Nanobody mutants against a PRD domain-containing protein

The target is a PRD domain-containing protein from Bacillales.

Target sequence: MEGKVQELYRKSENYELCVEVMQFTENLLRQEHIQTTDAQKLSLLSHLSAMVYRSTHKERIEPIDKHLFQEVSKQSIEMAEKVCNRLTDLHEDEKYLLSIHFETAKMKD

Starting nanobody sequence: EVQLVESGGGLVQPGGSLRLSCAASGFTISDYLMSWVRQAPGKGLEWIGTISLAGLKMYNPSLKSLVTISRDNSKNTLYLQMNSLRAEDTATYYCAAALMEPLDQGPVPDAYWGQGTTVTVSS

Backbone model:
């Protein structure tokens, strides 16, 4: 396992939960037939690590202007909601931030 | 070594347009969320917009009609097109590279930042 991946799991301050959430997320991507690049996986893990940190420390994000996400598909938001529901004490808007990673993964270059 | 160098700033008249560039070295810009952020004199940082790894673009809603973010992966360069400039757009403009988020929640941890380029809109 790469040193950056290990660093991100540690930064979550709940290593085992972060591993579980990342595994759940990867299984969800597979179920939806969505491929990710190594860079996309690292970016996703960085986000999940921050989410687990916020959940663990009860540090909620500020409310988000949902107009930012008008071009994000319903599928991406619904996938993100499922992941967020694995955690406690998150702001309801966390799913919108996470949905960016799913929408990016769906886009073909 | 990682470097971001902004350019294209300067003096412009109200109503004018300007294109800023951010040349990156030491990393591939399409491996990161790339953002433009500005700081007016005496003010805090204001997020302008972000382009994701595969090209999803998101903008500060108050600026969306005035700005366009683009990138040229072959030149490893991020761009900001600004139109209909106003005196309130006078600021130092920075590009930033990060693995993440939140987009509008303030400075992103572990981000690479450029030194900034100054835009002055004289009225």
């Amino acid at each position: 396992m790469e040193g950056k991946v290990q660093e991100l799991y540690r930064k979550s301050e709940n290593y085992e939960l972060c591993v579980e959430v990342m595994q759940f997320t990867e299984n969800l991507l597979r179920q939806e037939h969505i491929q990710t690049t190594d860079a996309q996986k690292l970016s996703l893990l960085s986000h999940l690590s921050a989410m687990v940190y916020r959940s663990t420390h009860k540090e909620r994000i500020e409310p988000i202007d949902k107009h930012l996400f008008q071009e994000v598909s319903k599928q991406s938001i619904e996938m993100a909601e499922k992941v967020c529901n694995r955690l406690t004490d998150l702001h309801e808007d966390e799913k919108y931030l996470l949905s960016i990673h799913f929408e990016t993964a769906k886009m073909k270059d | 070594e990682v470097q971001l160098v902004e350019s294209g700033g300067g003096l412009v008249q109200p109503g004018g347009s300007l294109r800023l560039s951010c040349a990156a070295s030491g990393f591939t810009i399409s491996d990161y969320l790339m953002s433009w952020v500005r700081q007016a004199p005496g003010k805090g940082l204001e997020w302008i917009g972000t382009i994701s790894l595969a090209g999803l673009k998101m903008y500060n809603p108050s600026l969306k009609s005035l700005v366009t973010i683009s990138r040229d992966n072959s030149k490893n360069t991020l761009y900001l097109q600004m139109n209909s400039l106003r005196a309130e757009d006078t600021a130092t403009y920075y590009c930033a590279a990060a693995l993440m988020e939140p987009l509008d929640q303030g400075p992103v941890p572990d981000a690479y930042w450029g030194q900034g380029t100054t835009v002055t809109v004289s009225s």

All structures and effects described here are computed predictions, and none rests on a binding measurement.

One would expect the P102E mutant to bind the target far more weakly than the starting nanobody, which remains the parent sequence. P102, in CDR3, makes no consistent target contact, yet the mutant cannot be placed reliably on the target. Contacts do not explain this, although the rigid proline may help shape the loop.

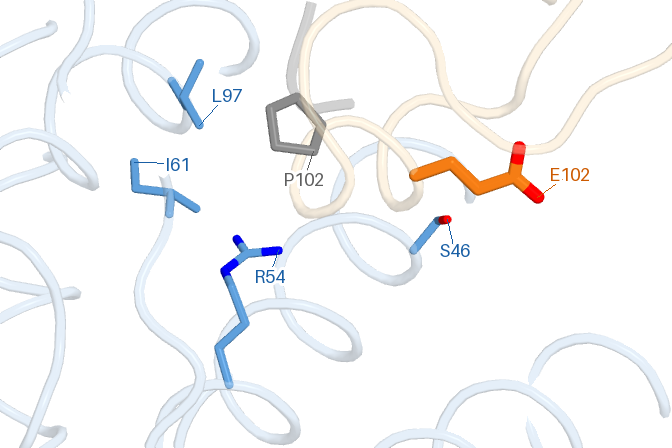
P102E overlaid on the parent pose, with the old side chain gray, the new one orange and target S46, R54, I61 and L97 blue. Dashes in these pictures mark polar contacts in a single prediction; the description keeps to bonds found in a majority of the models.

The pair A54V and E101R is flagged for a possible large loss of predicted affinity. In the parent sequence, CDR2 residue A54 rests against target T104 and M107, and CDR3 residue E101 hydrogen-bonds to target H47. The mutant has no dependable pose, and either the added bulk or the charge reversal could be responsible.

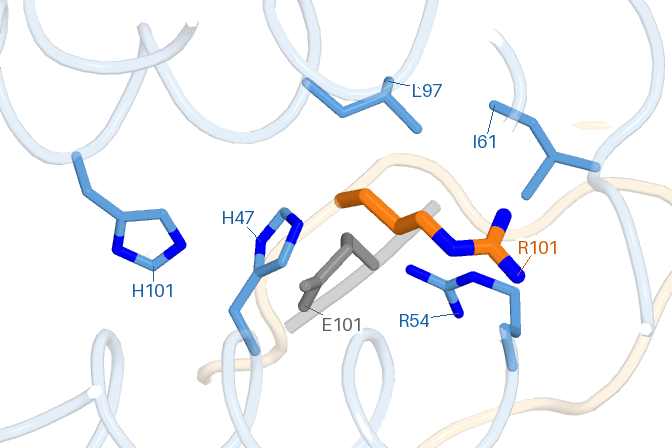
E101R with target H47, R54, I61, L97 and H101.

Where L53V is made in CDR2, predicted affinity falls sharply. L53 lies across target A39, Q40 and S43, whereas valine yields no convincing complex. The shorter, β-branched side chain probably cannot span this helical surface.

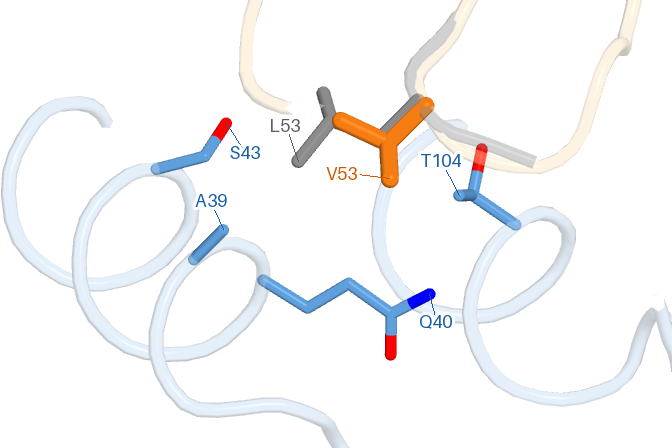
L53V overlaid on the parent pose, with target A39, Q40, S43 and T104.

The CDR3 mutant D104L would be expected to bind more tightly than the parent sequence. Aspartate only grazes target D65, while leucine packs against target L68. Replacing a carboxylate near an acidic residue with a nonpolar contact plausibly outweighs the loss of a hydrogen bond from binder Q105 to the target E62 backbone. D104L is carried forward.

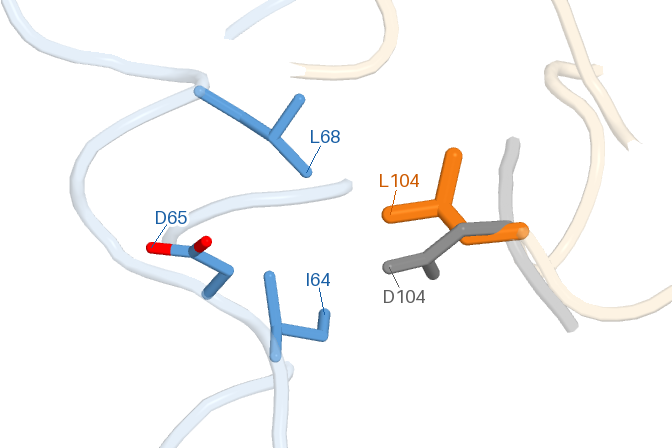
D104L with target I64, D65 and L68.

A54L with E101Y raises a flag for a large predicted affinity loss, and neither is kept. In the updated parent sequence, A54 still meets target T104 and M107, while E101 hydrogen-bonds to target H47 and H101 and lies against L97 and I100. No reliable pose emerges with the two larger side chains, so their effects cannot be separated.

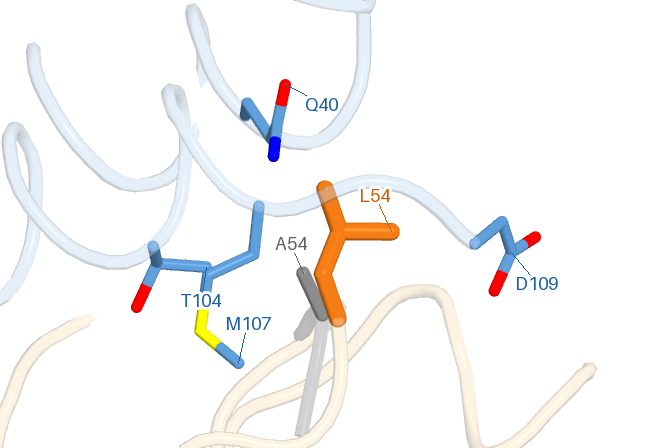
A54L with target Q40, T104, M107 and D109.

When D31K and L33I are made together in CDR1, modelled affinity drops steeply. Beforehand, D31 contacts target A39, and L33 just brushes target S43, I100 and H101. The mutant finds no trustworthy pose, which these modest contacts do not readily explain.

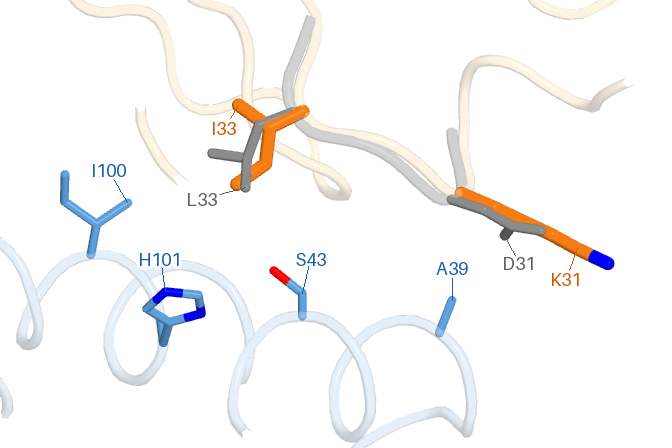
D31K and L33I with target A39, S43, I100 and H101.

One would expect M58L combined with L104I to bind more tightly than the parent sequence. Both positions keep their partners: CDR2 residue 58 sits against target I100, and residue 104 against target L68. Elsewhere, the binder M100 backbone gains hydrogen bonds to target H47 and H101, and binder E101 forms a salt bridge with target R54, although binder L99 leaves target S46. These conservative mutations may seat CDR3 better, but neither can be credited alone. Both join the parent sequence.

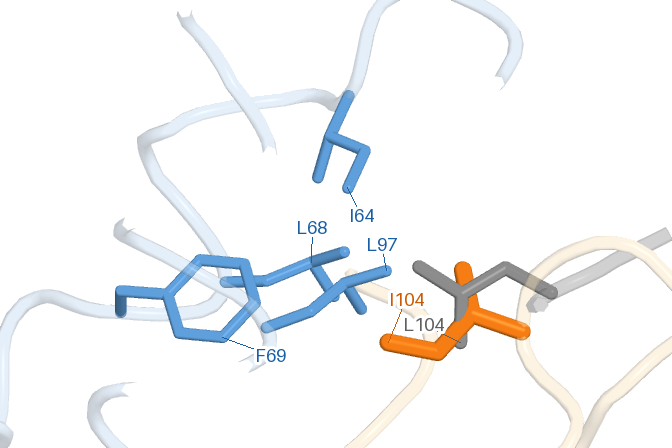
L104I with target I64, L68, F69 and L97.

S52R, in CDR2, is flagged for a possible severe loss of computed affinity. Serine fits against target T104 and hydrogen-bonds to it, whereas the arginine mutant has no reliable placement. A site suited to a small hydroxyl group probably lacks room for a long, charged side chain.

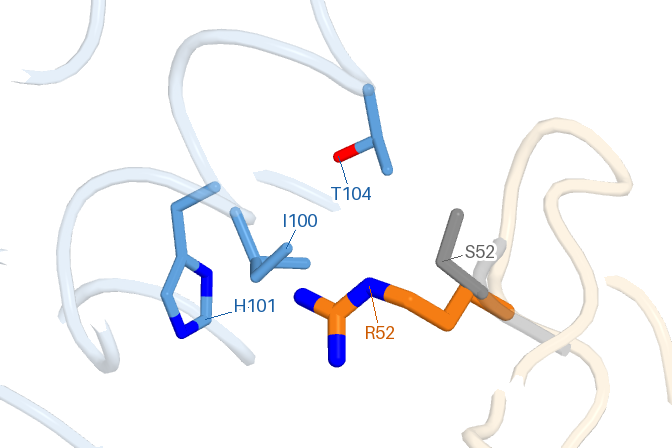
S52R with target I100, H101 and T104.

Where Q105P is made in CDR3, predicted affinity slips. In the current parent sequence, Q105 lies against target E62 and hydrogen-bonds to the backbone of E62 and P63. Proline cannot donate these bonds and only skims target R54. Binder I104 gains contact with target L97, but the M100 backbone loses its bonds to both target histidines, suggesting a wider disturbance of the loop.

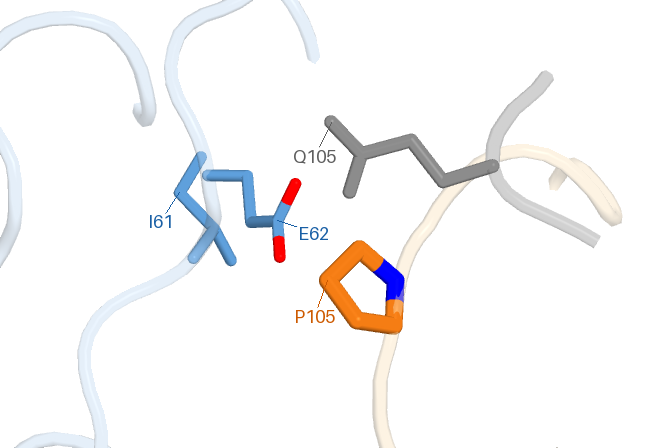
Q105P with target I61 and E62, the parent overlaid on the mutant pose.

The double mutant D31F and Q105K is expected to bind far more weakly than the parent sequence. F31 keeps the contact with target A39, but K105 scarcely reaches target E62 and makes none of glutamine's hydrogen bonds. The salt bridge from binder E101 to target R54 also disappears, and a new one from framework K64 to target E71 apparently does not compensate.

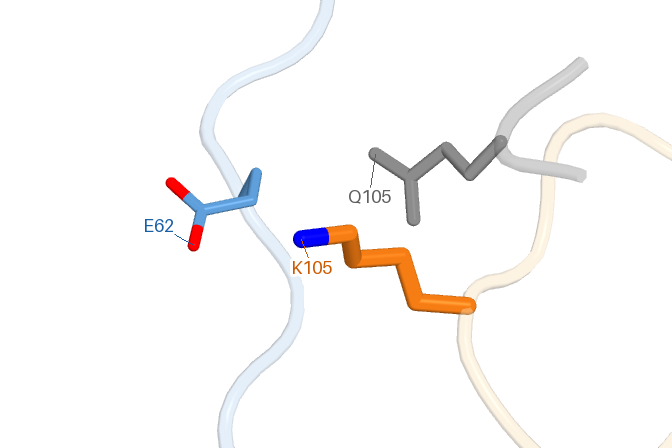
Q105K with target E62.

I104T draws a flag for a possible loss of predicted affinity. Threonine contacts target L97 in place of L68. Neighboring CDR3 residues gain contacts, including binder L103 with target L97, but the M100 backbone gives up its bonds to target H47 and H101. As with D104L, the result suggests that position 104 favors a hydrophobic side chain able to reach target L68.

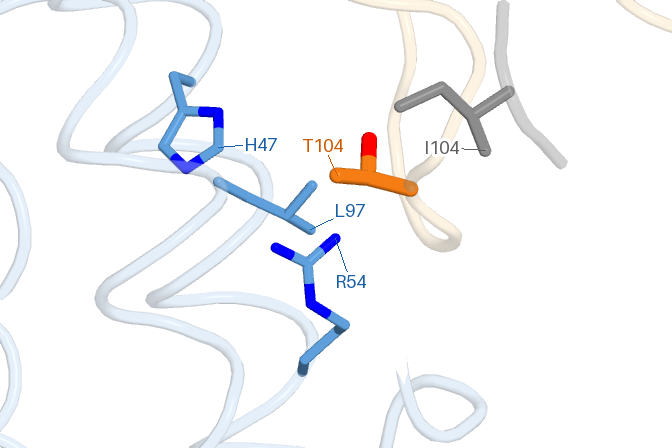
I104T with target H47, R54 and L97, the parent overlaid on the mutant pose.

With L53F, computed affinity falls markedly. Phenylalanine retains target Q40 and S43 but trades A39 for T104. Binder A54 and L56 lose their respective contacts with target T104 and I100, as though the ring crowds CDR2. Given the valine result, the site seems to prefer the size and shape of leucine.

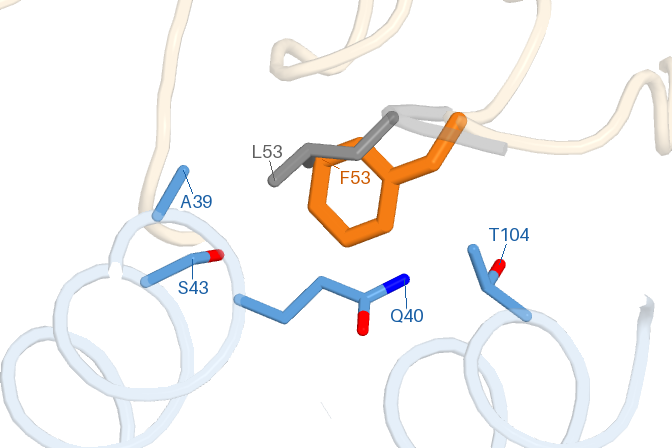
L53F with target A39, Q40, S43 and T104.

One would expect the CDR3 mutant L99T to bind more weakly than the parent sequence. Threonine preserves the backbone hydrogen bond to target S43 and adds a bond to target S46, but forfeits leucine's packing against L42 and S43. Binder E101 also loses its hydrogen bond to target H47. The new polar contact appears to be a poor exchange for the nonpolar packing.

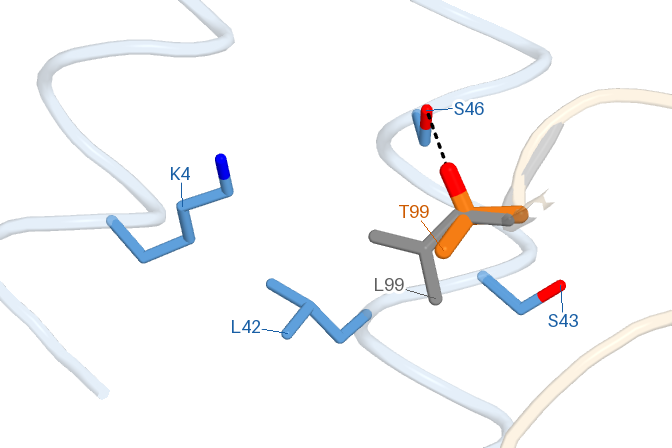
L99T with target K4, L42, S43 and S46.

D31I together with G55W is flagged for a large predicted drop in affinity. I31 still meets target A39. In CDR2, G55 lightly touches target M107, whereas tryptophan leans on target D109. Despite gains elsewhere, such as binder I104 against target F69, binder L99 loses its packing against target L42 and S43. Either mutation might shift the nanobody enough to cause this.

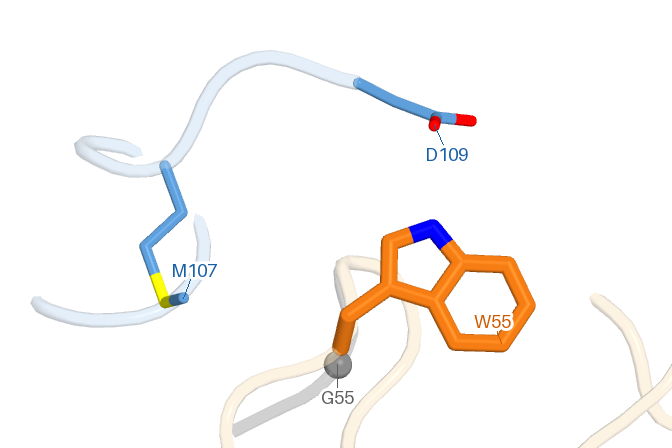
G55W with target M107 and D109.

Where L53S and E101Y are combined, modelled affinity declines steeply. Serine leaves only glancing contacts with target Q40, T104 and D109 in place of leucine's packing. Tyrosine lies against target H47 and L97, but lacks glutamate's hydrogen bond to H47 and salt bridge with R54. Together these losses seem to outweigh the removal of a negative charge near target E94.

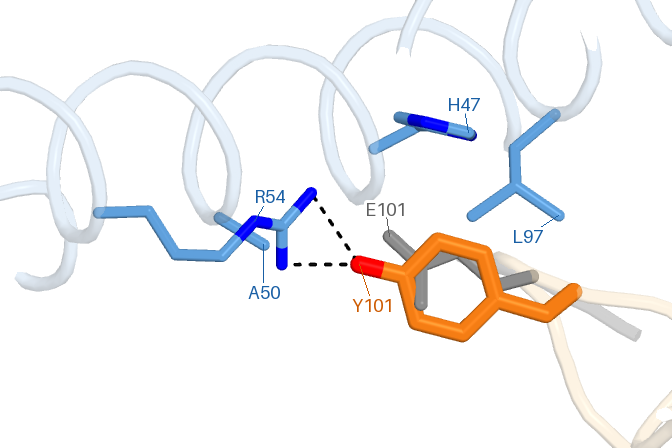
E101Y with target H47, A50, R54 and L97.

The mutant carrying L99Y and Q105I would be expected to bind much more weakly than the parent sequence. Y99 keeps its interactions with target S43 but exchanges L42 for S46. I105 cannot hydrogen-bond through its side chain and hardly reaches target I61 and L97. The binder M100 backbone again loses its bonds to the target histidines, and neither mutation can be singled out.

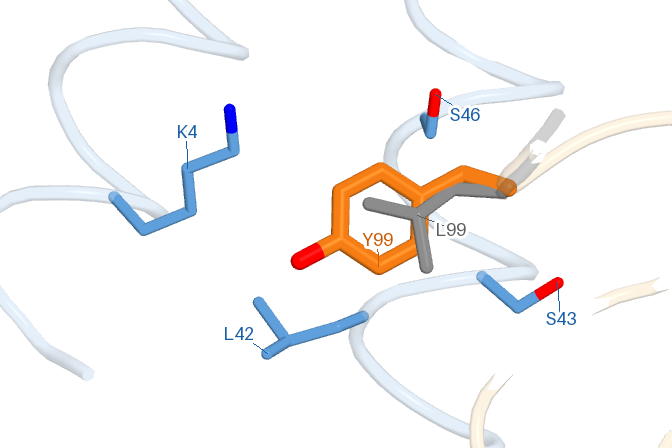
L99Y with target K4, L42, S43 and S46.

A54K is flagged for a possible decrease in computed affinity. Alanine now contacts only target T104, while lysine adds Q40, M107 and a salt bridge with D109. However, binder E101 loses its hydrogen bond and packing with target H47. A longer side chain here may gain local contacts at the expense of the CDR3 fit.

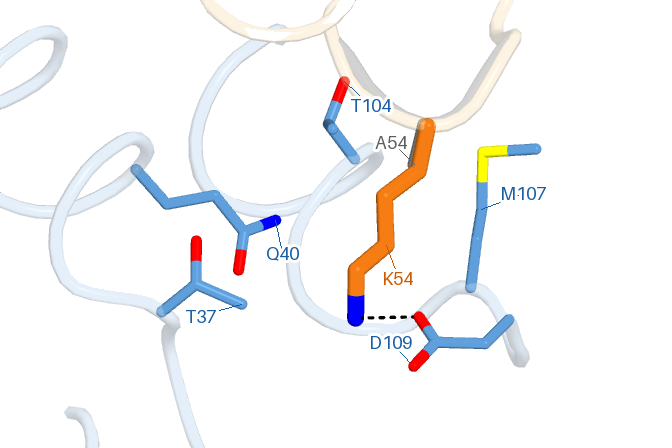
A54K with target T37, Q40, T104, M107 and D109.

When G55E and M100I are made, predicted affinity declines. E55 brings a negative charge close to target D109. In CDR3, methionine contacts target S46 and A50, whereas isoleucine contacts S46 and H47 and lacks the backbone bonds to H47 and H101. Binder E101 also loses its salt bridge with target R54. Repulsion and β-branching could both contribute, and the parent sequence is unchanged.

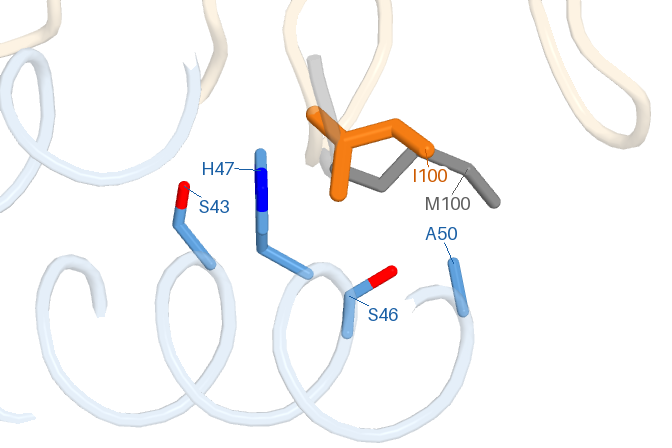
M100I with target S43, S46, H47 and A50.

One would expect the M100G mutant to bind more tightly than the parent sequence. Glycine gives up methionine's packing against target S46 and A50, but its backbone keeps the hydrogen bonds to target H47 and H101 and adds one to S46. Binder L99 regains target S46, and binder E101 meets target A50 and is no longer near E94, although its hydrogen bond to H47 is lost. Removing the side chain may let the main chain settle closer to the helix. M100G is carried forward.

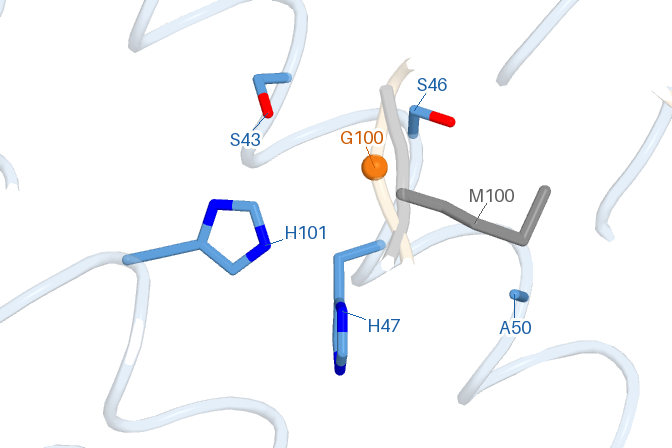
M100G with target S43, S46, H47, A50 and H101.

The best design overall carries M58L, M100G and D104I, and is predicted to bind far more tightly than the starting nanobody, with a confidently modelled interface.

Final sequence: EVQLVESGGGLVQPGGSLRLSCAASGFTISDYLMSWVRQAPGKGLEWIGTISLAGLKLYNPSLKSLVTISRDNSKNTLYLQMNSLRAEDTATYYCAAALGEPLIQGPVPDAYWGQGTTVTVSS

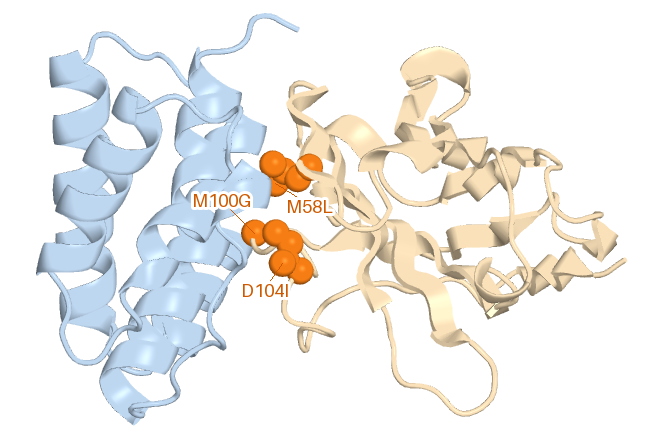
The final complex, with the target pale blue, the nanobody pale orange and side chains that differ from the start as orange spheres.

The predictions favor a binder whose CDR3 fits closely along the target helix bearing S43, S46 and H47. This calls for leucine at binder position 99, glycine at 100 for backbone hydrogen bonding, glutamate at 101 opposite target R54, and proline at 102. A branched hydrophobic residue at 104 covers target L68, and glutamine at 105 bonds to the target E62 backbone.

In CDR2, the models favor a small hydroxyl at 52 and alanine at 54 against target T104, with leucine at 53 across target A39, Q40 and S43. Binder L56 and L58 cover target I100, and framework W47 contacts target L68. Binder K64 and D110 form salt bridges with target E71 and K11, though none of these five residues is tested alone. The predictions disfavor bulk at binder positions 52 and 54, a smaller or aromatic residue at 53, and polar replacements at 99 and 104. New contacts, even salt bridges, appear to be of little value when they come at the cost of the CDR3 fit.